The surface of bacterial adenylate kinase covered by this nanobody was formed by helices and loops, with a hydrophobic patch beside a polar, arginine-rich region. No binder was made or assayed; all structures and binding outcomes were computed.

Target sequence: MNLILFGPPGVGKGTQATRLKERFNLLHLSTGEALRQEVKNQTPLGLKAKAAMDKGELVSDDIVVGIVVNAIGNLSDKAGVMLDGFPRNIPQAERLDKMMSENGIHIDHVVSLEADREIILKRLSGRRFCDHCGKDYNIYFSPPKVKGECDHCDGGRLVLRADDNEKVHLDRLNVYERQTEPLKQYYANQGLLRPINGMAAVEEVFSEISKIIG

Starting nanobody: QVQLQESGGGLVQAGGSLRLSCAASGRTSSIKAMGWFRQAPGKEREFVATVIWSGGTAVYADFVKGRFTLSRDNAKNMVYLQMNSLKPEDTAVYYCGAGDIPYPNNNEGNYDYWGQGTQVTVSS

A model of the two together, with the target as the first chain:
Amino acid sequence: MNLILFGPPGVGKGTQATRLKERFNLLHLSTGEALRQEVKNQTPLGLKAKAAMDKGELVSDDIVVGIVVNAIGNLSDKAGVMLDGFPRNIPQAERLDKMMSENGIHIDHVVSLEADREIILKRLSGRRFCDHCGKDYNIYFSPPKVKGECDHCDGGRLVLRADDNEKVHLDRLNVYERQTEPLKQYYANQGLLRPINGMAAVEEVFSEISKIIG
Amino acid sequence: QVQLQESGGGLVQAGGSLRLSCAASGRTSSIKAMGWFRQAPGKEREFVATVIWSGGTAVYADFVKGRFTLSRDNAKNMVYLQMNSLKPEDTAVYYCGAGDIPYPNNNEGNYDYWGQGTQVTVSS
């Protein structure tokens, strides 16, 4: 069983991926790791990728897709693969479909963790923590009883993490939307897209995905 | 998280030069590639140049080859884009991107972190 997993930053995709990998015995495929193994093993595709990198050239979509298909074809004790972060554009998706078909394999489900853009931004930008005890809050969804004050500490103050910048989160959402919306339509047109409410509790999201693929 | 801050943009006459800088801060050990993209008004963001953090030759879009040079200072978590022989067509907002993909690529979706951009305007 071969899956693609989509989800915007902040939806909890990583948590779901870890649980699905363990429950269904899937290889969580990283294109970077697969490329490194092909280079290490001096395969034809690994040598082509290394040659391109040495010459200051792009690693072509044909090479990257080929490496992914090789990883799927070399599964020995896994029930399939879960692709996360690949494909990232329509040309890659088309090449993936073609090369998988040539090898007698296919994508079974494209699981898309759906989220409202405004709600995700509030989840990411609303995060606060107590500078004394470290308790987490969200000013929109789990606020303290008194603004700016920890419910558990006498004198604890709620602060932003140093790296929690709203502009950074907005930019990541914008990139995700530009990249992913065409891909969702591409797979929907093939009847493979499985929209899941990503705003539900972690256990509920996992249960809904498991019902679909299970 | 990684934060990126561009600097060095401005107004320059055609044929002139500018040097853009991008400083990375935060959890920089996760960076495998850094690069530059640009976006002119009404156009899609387009690839300019990228380099793999562990080493290797910088990769350039064809329309900037020979004119732009990308360099990096891993100790300072910096990349620089030296832009020479600038043309009015180079006018755009230039964005620094960083990602954890360990191969040169021109797809903006492979870059998870972005700066806010710096304006480059090349006058005739």

Binder CDR3 ran from target L35, M53, L58, V59 and V64 to target R88, R172 and R178, flanked by CDR2 and framework contacts. Each trial mutated the best design so far, termed the reference.

Trial 1, Y103L+P104W+N106F+G109E, replaced three residues on the hydrophobic patch and a glycine whose backbone hydrogen-bonded to target R88. The combination appeared detrimental to predicted binding. No reliable pose emerged, leaving the responsible mutation unidentified.

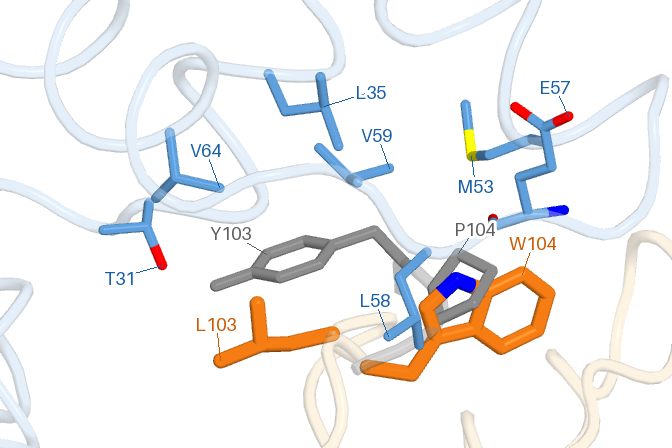
P104W and Y103L overlaid on the reference pose near target L35, M53, L58 and V59, with old side chains gray, new ones orange and target residues blue. The close-ups each come from a single predicted structure, whose polar contacts are dashed; only those that persist from model to model count as bonds in the text.

In trial 2, A33I+N105T+N106D+G109S, the alanine had lacked stable contacts, the asparagines had bordered target L58, and the glycine had bonded to target R88. Predicted affinity rose, making this the reference. Binder D106 still met target L58, while binder S109 packed against and hydrogen-bonded to target R88 and Q179. Binder N107 and Q1 gained bonds to target N89 and R172, respectively. This richer polar network plausibly helped, although no mutation was isolated.

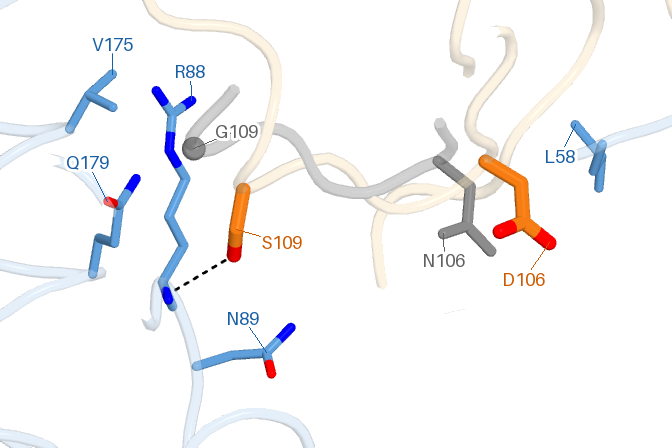
G109S and N106D beside target L58, R88 and Q179.

Trial 3 introduced P104N+N107D+N110D. The proline had rested on target M53 and L58, binder N107 had bonded to target D61 and N89, and binder N110 had grazed target R88 and Q92. Against the reference, the variant lost heavily on predicted affinity. It could not be placed reliably, perhaps because nonpolar packing was removed and an acid now faced target D61.

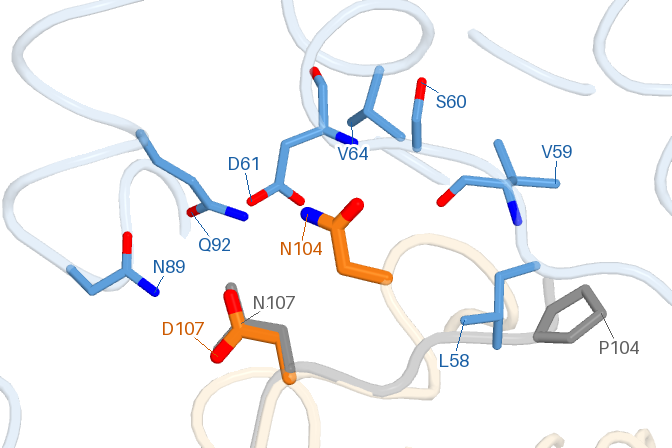
P104N and N107D overlaid on the reference pose near target L58, D61 and N89.

Trial 4, P104N+D106E+S109G+D112R, altered two contacts with target L58, the serine's polar network and a salt bridge to target R88. The modelled variant performed far worse than the reference. Its pose was unresolved; loss of proline rigidity and repulsion between arginines were both possible causes.

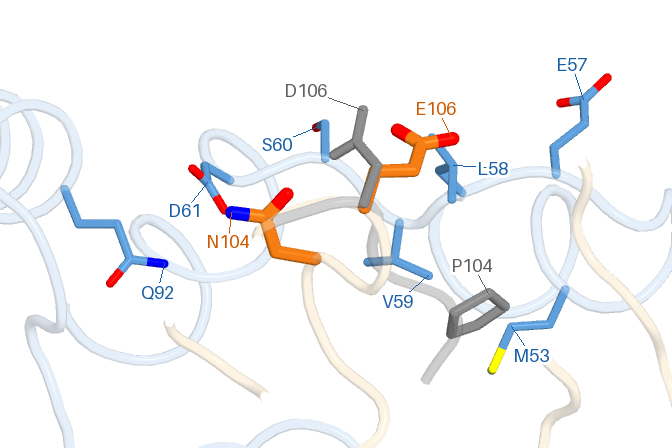
P104N and D106E overlaid on the reference pose near target M53, L58 and D61.

Trial 5, D106L+S109G, exchanged the aspartate on target L58 and the serine on target R88 and Q179. The upshot was much weaker predicted binding, without a dependable pose. Since the starting design had accommodated G109, the leucine was the likelier liability.

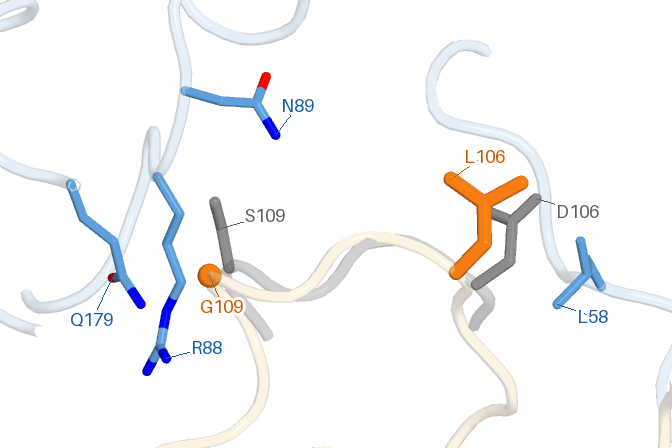
S109G and D106L with target L58, R88 and Q179.

Trial 6, T57N+I101P+Y111E+D112L, changed a contact with target G56, light contacts with target T31, R88 and V175, and the bridge to target R88. The variant was expected to bind far worse. No clear pose was found, though the added proline may have distorted CDR3.

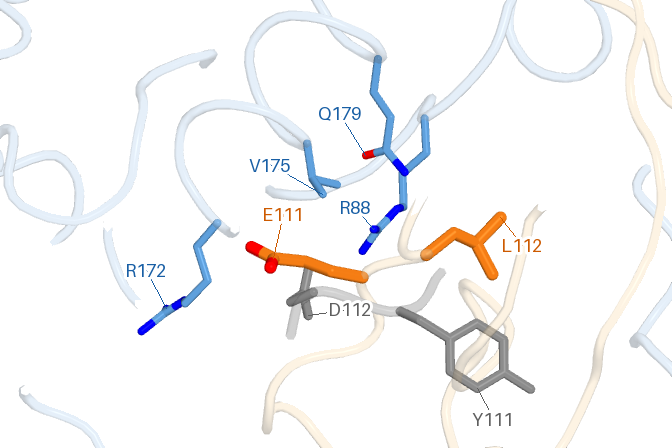
Y111E and D112L near target R88, R172 and V175.

In trial 7, I52L+I101V+D112S, the first isoleucine had no steady partner, the second brushed target T31 and R88, and the aspartate paired with that arginine. The set appeared beneficial to predicted binding and was carried forward. Binder L52 grazed target M53, the valine kept its predecessor's light contacts, and binder S112 skirted target R88, R172 and V175. The salt bridge seemed dispensable, but these contacts did not explain the gain.

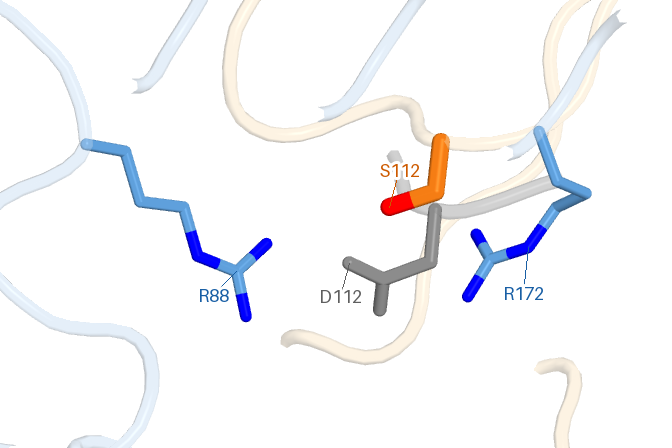
D112S beside target R88 and R172.

Trial 8, P102I+P104M, replaced one proline lying on target G32 and another on target M53 and L58. Computed affinity fell sharply. The isoleucine reached target L35, and the methionine moved to target G56 and E57 while keeping the backbone hydrogen bond to target V59. Binder CDR2 lost its hold on target G56, suggesting that the prolines helped seat the wider interface.

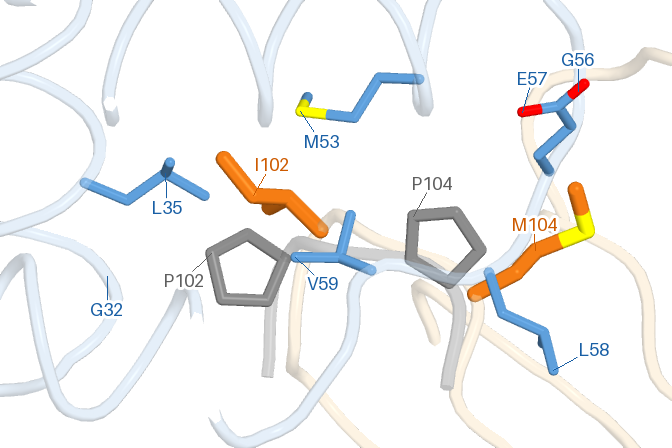
P104M and P102I among target G32, L35, M53, G56 and E57.

Trial 9, G55S+S109D, altered a glycine without stable contacts and the serine adjoining target R88 and Q179. The variant won on predicted affinity and became the reference. Binder D109 retained both partners and added packing and a hydrogen bond with target N89. As binder S55 remained unengaged, the likelier contributor was the aspartate, whose charge suited this basic region.

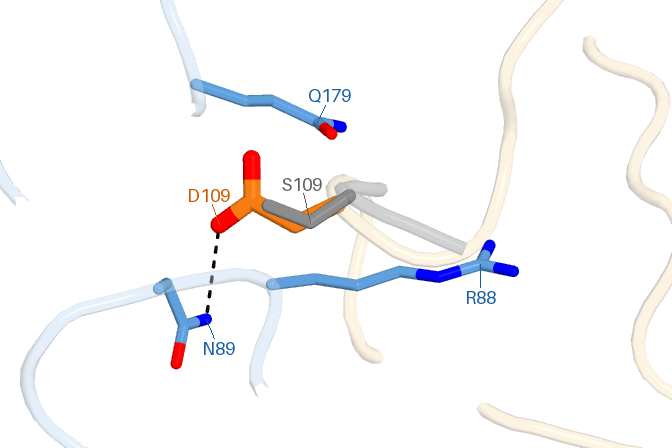
S109D with target R88, N89 and Q179.

Trial 10 made the single mutation D106Y, where aspartate had leaned on target L58. The variant performed far worse than the reference in the prediction and had no trustworthy pose. Together with the phenylalanine, glutamate and leucine variants, this suggested a need for a short polar side chain, despite the hydrophobic neighbour.

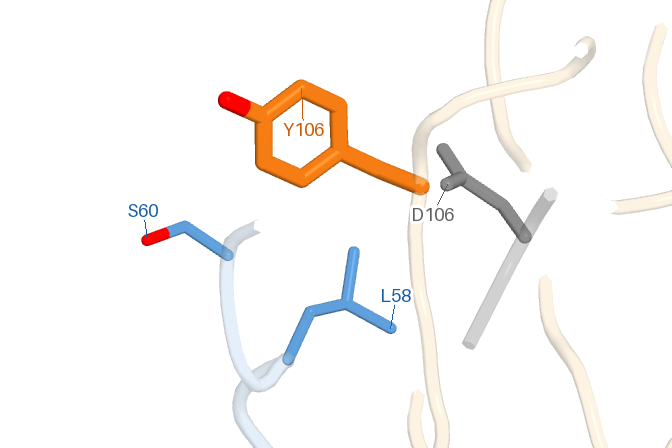
D106Y beside target L58 and S60.

Trial 11 combined Y103T+T105E+N110M+Y113N. Binder Y103 had nestled against target L35, V59 and V64, and binder Y113 against target R172; the other two had made only glancing contacts. The result was far poorer predicted binding. Placement was uncertain, conceivably because two aromatic contacts had been removed together.

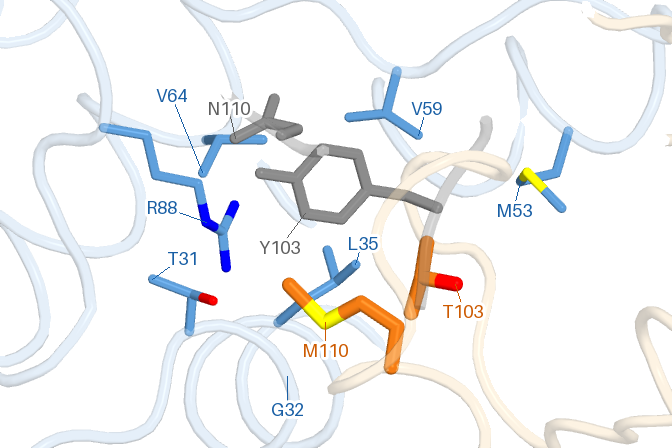
Y103T and N110M near target L35, V59, V64 and R88.

Trial 12, N107L, replaced the amide that hydrogen-bonded to target D61 and N89. The variant was expected to bind worse. Leucine merely brushed those residues, and binder D109 no longer packed against target N89. Because leucine is similar in size but nonpolar, the lost hydrogen bonds were the likely cause.

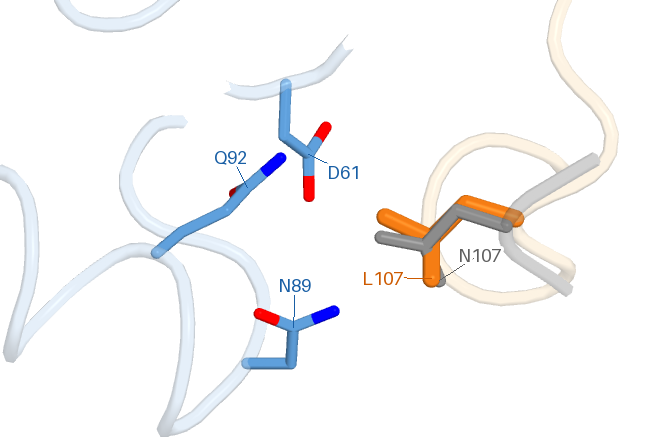
N107L with target D61, N89 and Q92.

Trial 13, V59Y+Y103V+T105Y, changed the CDR2 valine covering target G56, E57 and L58, the tyrosine on the hydrophobic patch, and a threonine grazing target L58. It appeared strongly detrimental to predicted binding. In a shifted pose, binder Y59 bonded to the backbone of target M53, binder V103 met target L35 and R36, and binder Y105 met target L35 and V64. The relocated aromatic ring apparently could not compensate, as binder D106 approached the like-charged target D61 and binder Q1 lost hydrogen bonds.

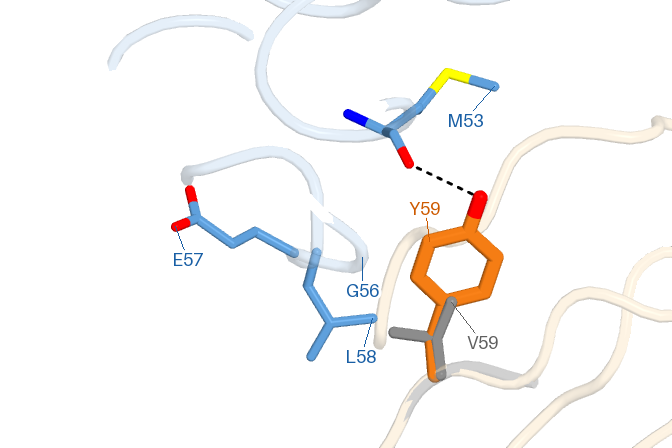
V59Y near target M53, G56 and E57, with the reference overlaid on the new pose.

Trial 14, Y103T+P104K, substituted the pair that together covered target L35, M53, L58, V59 and V64. Predicted affinity dropped steeply, and no settled pose remained. Polar and charged side chains presumably matched this nonpolar surface poorly.

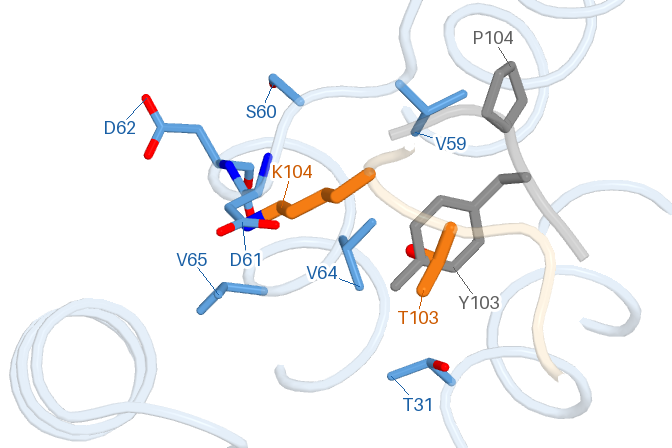
Y103T and P104K overlaid on the reference pose near target V59, D61 and V64.

Trial 15, L52M+T57D+Y103E+D109L, altered two residues skimming target M53, the tyrosine on the patch, and the aspartate engaging target R88, N89 and Q179. The variant lost to the reference on predicted affinity. It docked differently: binder D57 paired with target K50 but neared target D54, binder E103 bonded to target T31 and G32, and binder L109 lay on target V175 and Y176. Reversing polarity at binder positions 103 and 109 may have disfavored the earlier arrangement.

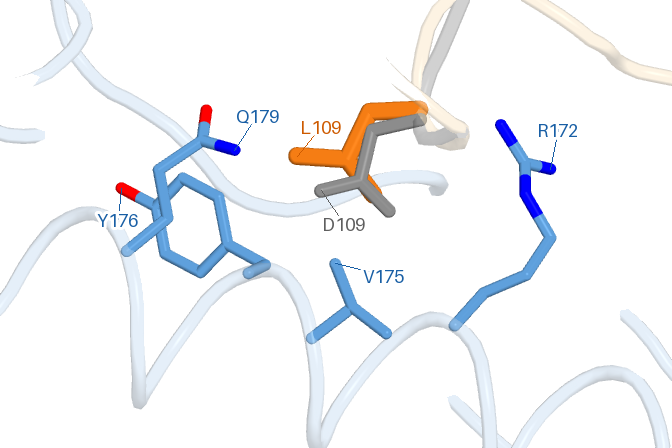
D109L near target R172, V175 and Y176, with the reference overlaid on the new pose.

Trial 16, S112I, replaced a serine in faint contact with target R88 and V175. The modelled variant performed better than the reference and was retained. Isoleucine only brushed target R88, R172 and V175, while binder Q116 regained contact with target K167. The local contacts offered little explanation, so the effect may have been indirect. The similar leucine in trial 6 could not be judged apart from its three accompanying mutations.

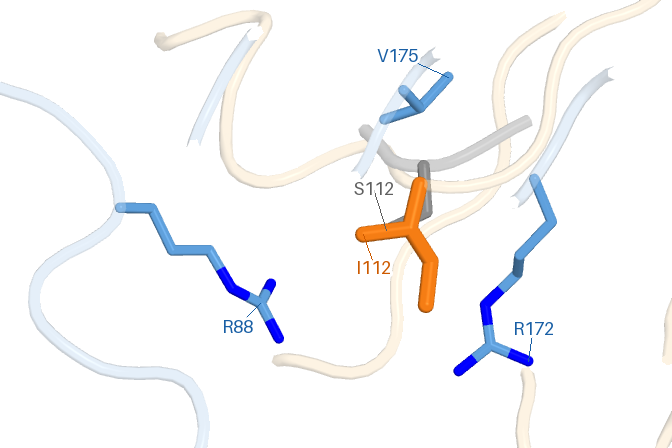
S112I beside target R88, R172 and V175.

The best design therefore carried A33I+I52L+G55S+I101V+N105T+N106D+G109D+D112I. Its interface was confidently modelled, and it was predicted to bind far better than the starting nanobody.

Final sequence: QVQLQESGGGLVQAGGSLRLSCAASGRTSSIKIMGWFRQAPGKEREFVATVLWSSGTAVYADFVKGRFTLSRDNAKNMVYLQMNSLKPEDTAVYYCGAGDVPYPTDNEDNYIYWGQGTQVTVSS

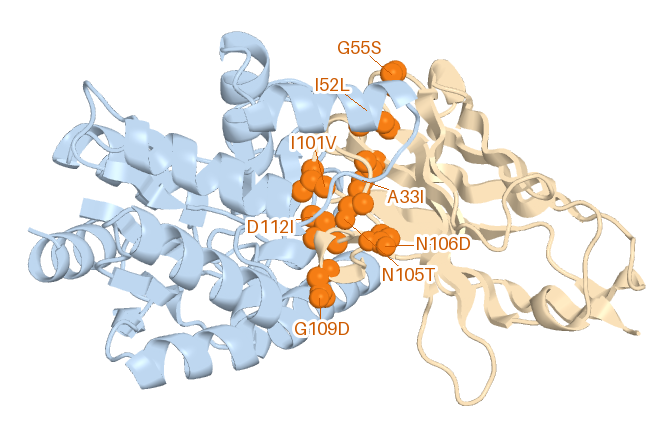
The whole final complex, with the target pale blue, the binder pale orange and side chains differing from the start as orange spheres.

Overall, the predictions favored a CDR3 that matched both kinds of target surface. On the hydrophobic side, they favored binder P102 against target G32, aromatic binder Y103 against target L35, V59 and V64, and compact binder P104 against target M53 and L58, although none was mutated alone. On the polar side, they favored the amide of binder N107 at target D61 and N89, and a short polar or acidic residue at binder position 109. In the final model, binder D109 and D100 formed salt bridges with target R178 and R88, respectively. Short, polar residues suited binder position 106, isoleucine was preferred to serine at binder position 112, and binder Q1, V59 and Y113 supplied supporting contacts. The predictions argued against bulk at binder position 106, loss of hydrogen bonding at 107, and replacement of the proline–tyrosine–proline segment.